# Side-chain changes in a minibinder against a CHAD domain-containing protein

The target is a CHAD domain-containing protein from Alphaproteobacteria.

Target sequence: MLSAPLSLGELIDRLTILEIKARRIASPTKRAKVRRELEGLRKIASPYETMAALIVLKRRLRAVNSVLWSLEEASRQRLRRAPNAPGKAAALLTRIARGNDLRHRIKQRISRLAKGGLVEQKSYYS

Starting binder sequence: MTPEELRKILKEQLKRPLSSSSSGGDRDSFADDLLEFMESVDDSQWDIVAKYVEKFEAFNGKKR

Co-folded model of the target and the binder:
């Protein structure tokens, strides 16, 4: 299948990324676009957002994505500031990889909450 | 590590970014420390970490 519906984990992951963008983007026009996308995704997620387990896991995922955002920004800044010292940027890449592993594990836990839920292909991928 | 010990460590780390006395390098080190804690803490400690990450994010996310 060339494209597939989002799992609950993918949906919540995208929600948290958009929430972070809405806080970080200075341009009012770009921020308004982000908030429209966020509103659309929240409508899809709203049946699940009262689940206590999802509330906890979403908060964790948002925190991981916030830290990843900062590490990626730092990596770009180090490369710009000291292009002849790539070792410091490389050390950040290891940490970014660890953060993405944690992000993935949280997304998997979130998707399991929606057994028979938002995305039919979750059943086929397990 | 106890929840009180974790709060103390994170509170100290958050102080440095909030004081704005350092470059982006110090913020990278703090972010790395948060990732390490996130990997090792249980559910109750995780709420503490997430709270401090949100405070850190709000400080960095000020409109420019």

All structures and binding effects here are computed estimates that only experiments could confirm.

## Trial 1: D28E and E36Y

With D28E and E36Y, the binder is predicted to bind more strongly than the starting design. Both positions lie in its second helix. The longer E28 still rests against target A74, although this model lacks the salt bridge D28 made with target R78. Y36 gives up a marginal contact with target R98. Elsewhere, binder D43 and E57 gain salt bridges with target R109 and R24, respectively. Neither change can be credited alone, and both enter the working design, the baseline for the next comparison.

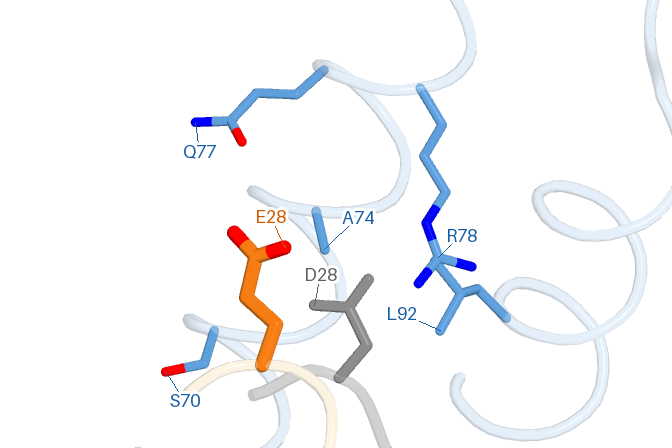
D28E beside target A74, R78 and L92, with the old side chain gray, the new one orange and target residues blue. Each close-up shows one of several predicted models, with close polar atoms joined by dashes; only those that persist from model to model count as bonds in the text.

## Trial 2: D43N and E57Q

The predicted effect of D43N with E57Q is strongly unfavorable, and the binder can no longer be placed reliably. In the working design, these third-helix acids pair with target arginines, D43 with R60 and R109, and E57 with R24. Amides keep the shape but remove the charge, so lost electrostatic attraction is a likely cause. Both changes are dropped.

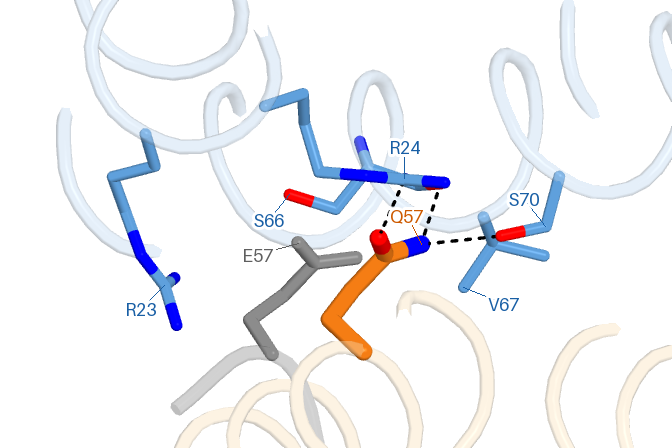
E57Q with target R23, R24 and S66.

## Trial 3: L35M and D47H

Relative to the working design, L35M with D47H raises predicted affinity. In the second helix, L35 lies against target L71 and R95, whereas M35 reaches V67, L68, L71 and G99. Flexible, unbranched methionine may fit this largely nonpolar patch more closely. Binder position 47 only grazes target R59 with either side chain. The contacts point to M35, though it is not tested alone, and both changes are kept.

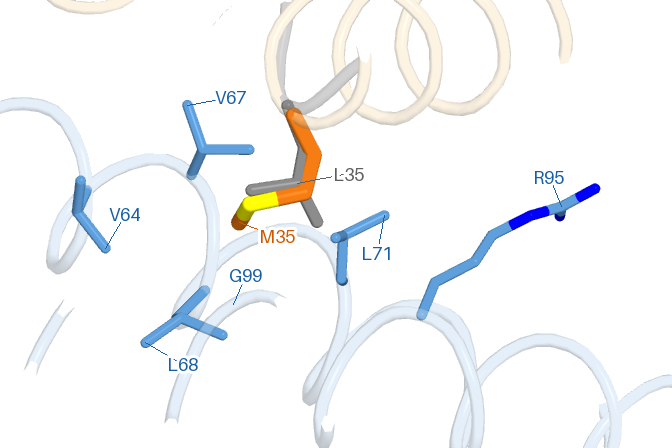
L35M among target V67, L68, L71 and G99.

## Trial 4: M38V and W46H

M38V with W46H is computed to be highly unfavorable, yielding no dependable model of the complex. Binder M38 ordinarily covers target A63, V64 and V67, while W46 lies against target R60, L102 and I106. Valine is shorter than methionine, and histidine is smaller and more polar than tryptophan, so either could leave nonpolar surface uncovered. The working design is unchanged.

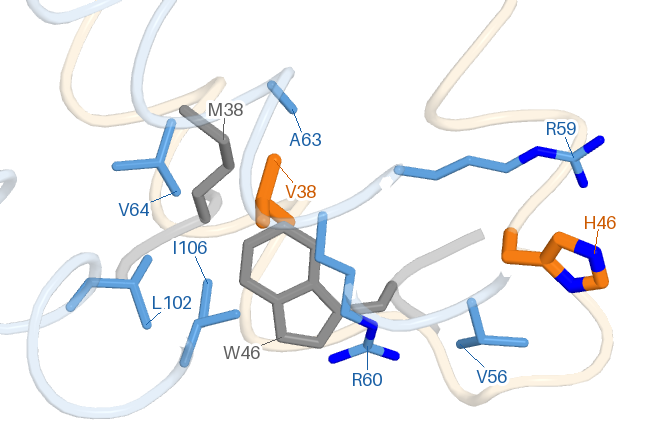
M38V and W46H near target R60, A63, V64, L102 and I106.

## Trial 5: E54Q

E54Q weakens predicted affinity for the target. E54, in the binder's third helix, forms a salt bridge with target R59, whereas Q54 holds no lasting contact. A new contact between binder F56 and target S70 does not make up the difference. Because the two side chains are nearly the same size, the charge appears to be what matters. E54 stays.

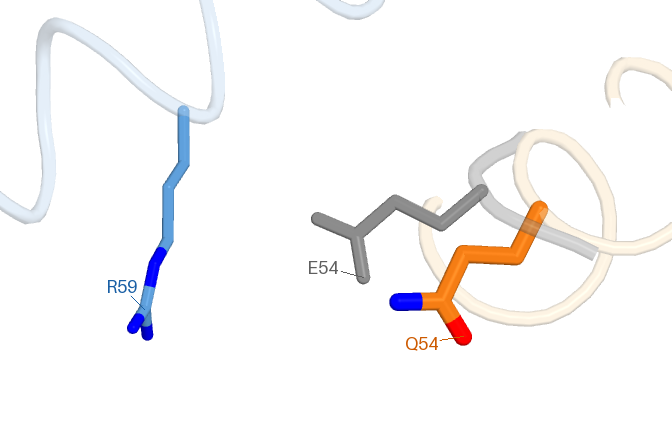
E54Q next to target R59.

## Trial 6: D32S and E57V

In the prediction, a binder carrying D32S and E57V probably binds more weakly than the working design. S32 still meets target R95 but cannot form the salt bridge of D32. Position 57 is marginal in this comparison, brushing target S66 before and after. Binder M35 also trades contact with target L71 for V64, and binder E39 gains contacts with target G99 and L102. Removing acids near arginines may explain the uncertain decline. Neither change is kept.

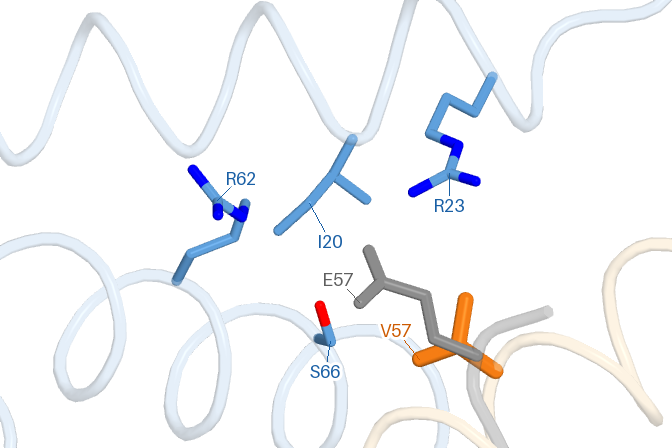
E57V near target R23, R62 and S66.

## Trial 7: E28K

The modelled effect of E28K on binding is unfavorable. In this comparison, E28 lies against target A74, R78 and L92 and forms a salt bridge with R78. K28 keeps none of these contacts, plausibly because the arginine repels its positive charge. Binder W46 and F56 pick up contacts with target A63 and S70, respectively, without offsetting the loss. E28 is retained.

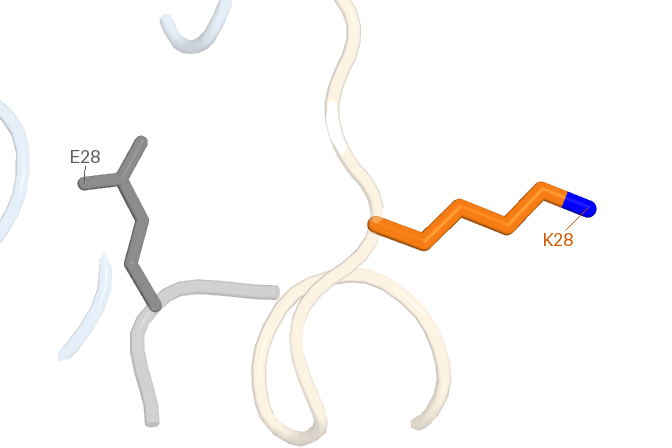
E28K, with the old binder overlaid on the new pose and no target residue near enough to draw.

## Trial 8: K51Y

Against the working design, K51Y probably lowers predicted affinity. Lysine and tyrosine at this third-helix position both make only glancing contact with target R59, so the aromatic ring adds no evident packing. The contacts do not explain the possible loss, and K51 stays.

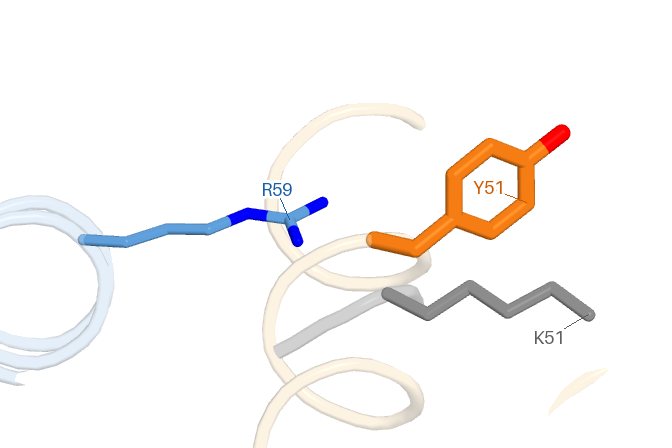
K51Y beside target R59.

## Trial 9: L34Y

L34Y is evaluated as strongly unfavorable for predicted binding, leaving the binder's position on the target unresolved. L34, in the second helix, makes a hydrophobic contact with target V67. The larger, hydroxyl-bearing ring of tyrosine may crowd that contact or disturb the packing of the binder's own helices. The change is discarded.

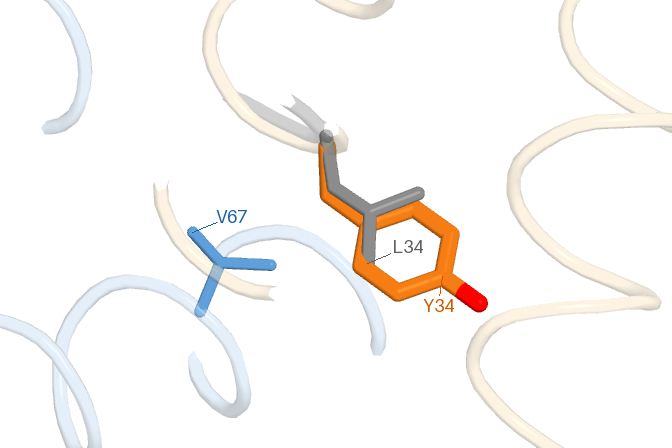
L34Y next to target V67.

## Trial 10: D43K and W46K

D43K with W46K sharply weakens predicted affinity, and no credible bound arrangement emerges. Lysine at 43 replaces an acid paired with target R60 and R109. Lysine at 46 replaces the ring that covers target R60, L102 and I106. Charge repulsion and lost hydrophobic packing are both plausible, and this trial cannot separate them. Neither change is carried forward.

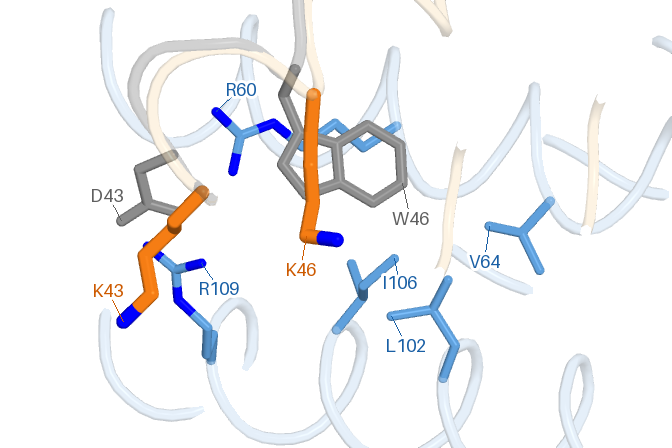
W46K and D43K with target R60, L102, I106 and R109.

## Trial 11: A31P and M38F

With A31P and M38F, the binder is expected to bind far more weakly, and its placement becomes unreliable. A31 sits against target L71 from within the binder's second helix, which proline could distort because it lacks a backbone amide hydrogen. Phenylalanine at 38 remains hydrophobic but may be too rigid for the surface that methionine covers at target A63, V64 and V67. Either could be responsible, and both are dropped.

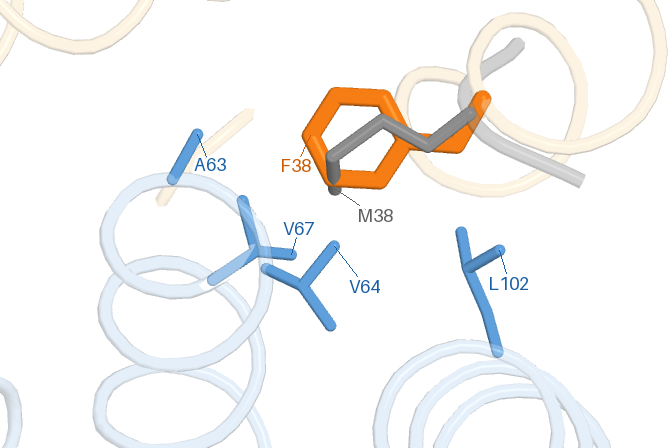
M38F near target A63, V64, V67 and L102.

## Trial 12: L34I and M35N

The computed effect of L34I with M35N is highly unfavorable, and the complex cannot be modelled with confidence. In the working design, both residues touch target V67, and M35 extends to L68, L71 and G99. Short, polar asparagine seems poorly suited to that patch, while isoleucine's branch near the backbone may alter packing at 34. L34 and M35 remain.

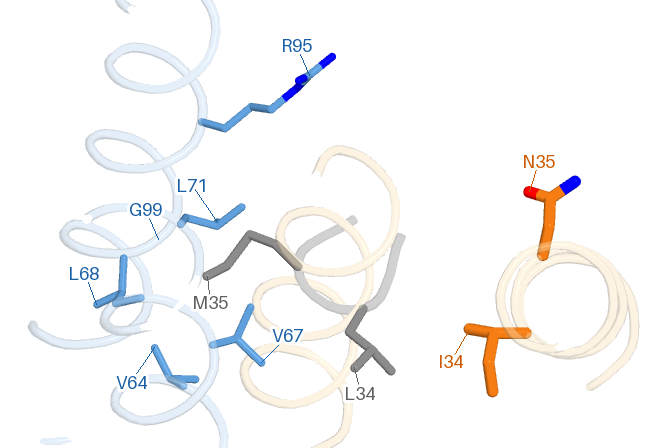
M35N and L34I overlaid on the earlier design's pose, near target V67, L68, L71 and G99.

## Trial 13: W46K and V53A

Compared with the working design, W46K with V53A greatly lowers predicted affinity. K46 still touches target R60 but loses the contacts tryptophan makes with L102 and I106. A53, also in the third helix, keeps target A63 and loses V67. Binder M38 shifts as well, leaving target A63 and V67 for L102. Hydrophobic contact thins at several points, so this trial alone cannot assign the loss. The pair is not adopted.

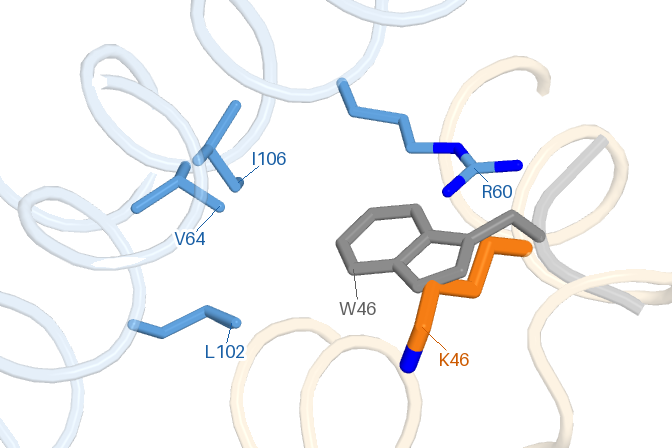
W46K with target R60, L102 and I106.

## Trial 14: L18I

L18I proves unfavorable for predicted binding. The position lies in the binder's first helix, and neither isomer holds a persistent contact with the target. The interface offers no explanation, although an indirect effect on the binder's fold is possible. L18 is kept.

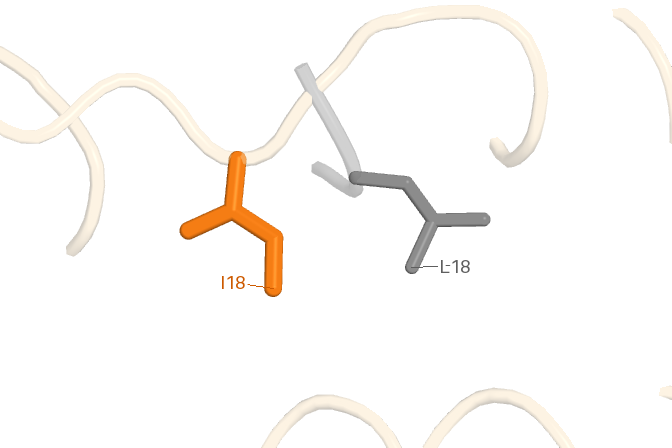
L18I, with the old binder superimposed on the new pose and no target residue within drawing range.

## Trial 15: V53A

V53A on its own greatly improves predicted affinity. Alanine keeps the contact with target A63 and gives up the one with V67, so added contact does not explain the gain. It favors helix formation more than valine does, and its small size may let the third helix settle more comfortably against the target. The result also implicates W46K in the loss seen in trial 13. A53 joins the working design.

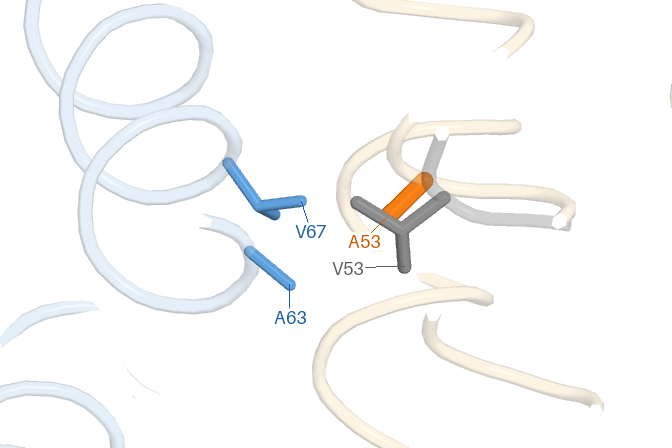
V53A facing target A63 and V67.

## Trial 16: G24P and E57L

The binder with G24P and E57L is predicted to bind far more weakly than the working design. L57 lies against target I20, R23 and S66 but forfeits the salt bridge between E57 and target R24. Binder position 24 stays clear of the target as either glycine or proline, though proline could strain the second helix. The lost charge and the backbone constraint are both candidate causes. Neither change is retained.

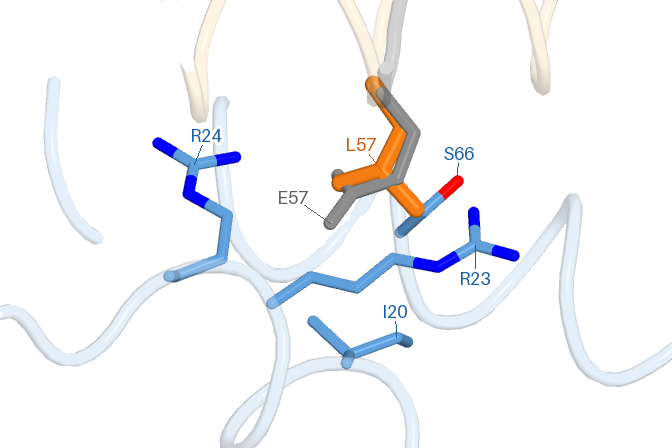
E57L among target I20, R23, R24 and S66.

## Trial 17: D32N and A53S

The predicted effect of D32N with A53S is roughly neutral. N32 replaces the salt bridge to target R95 with a hydrogen bond, and S53 touches target A63 as alanine does. This suggests that a neutral polar partner can serve R95 and that position 53 accepts another small residue, although opposing effects could cancel. The working design keeps D32 and A53.

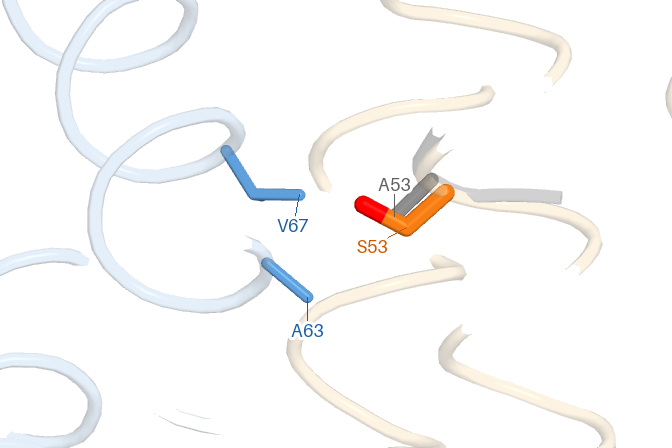
A53S beside target A63 and V67.

## The final design

The best design overall comes from trial 15 and carries D28E, L35M, E36Y, D47H and V53A. It is predicted to bind far more strongly than the starting binder, and its interface is modelled with confidence.

Final binder sequence: MTPEELRKILKEQLKRPLSSSSSGGDRESFADDLMYFMESVDDSQWHIVAKYAEKFEAFNGKKR

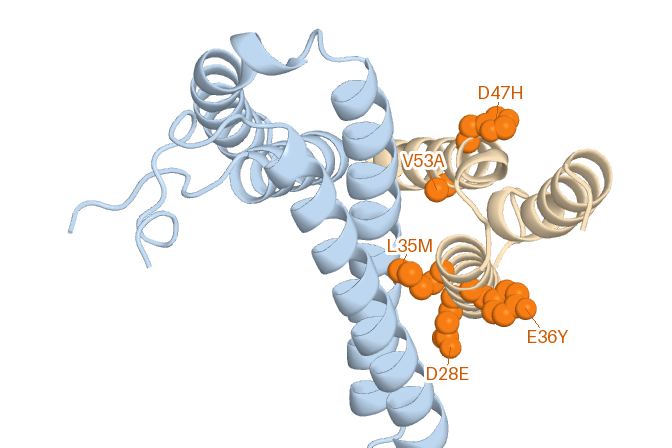
The whole final complex, with the target pale blue, the binder pale orange and side chains that differ from the start as orange spheres.

## What the predictions favor against this target

The predictions favor a hydrophobic center bordered by acids, presented by the binder's second and third helices. In the center, A31, L34, M35 and M38 cover the target helix running from A63 to L71, while W46 lies against target R60 and V64. The preferred side chains are leucine at 34, flexible methionine at 35 and 38, and a large aromatic ring at 46. Position 53, opposite target A63, favors a small residue: alanine gives the only gain traced to a single change, and serine appears tolerated.

Around this center, binder acids meet target arginines: E28 with R78, D32 with R95, E39 with R95 and R98, D43 with R60 and R109, E54 with R59, and E57 with R24. Single changes support an acid at 28 and 54. The evidence at 43 and 57 comes from paired changes, E39 is untested, and asparagine may suffice at 32.

The models argue against lysine facing these arginines, tyrosine at 34, and polar replacements at 35 or 46, though the last rest on paired changes. Proline in the second helix also appears only in pairs, both strongly unfavorable. Even a conservative change away from the interface, such as L18I, can reduce predicted affinity.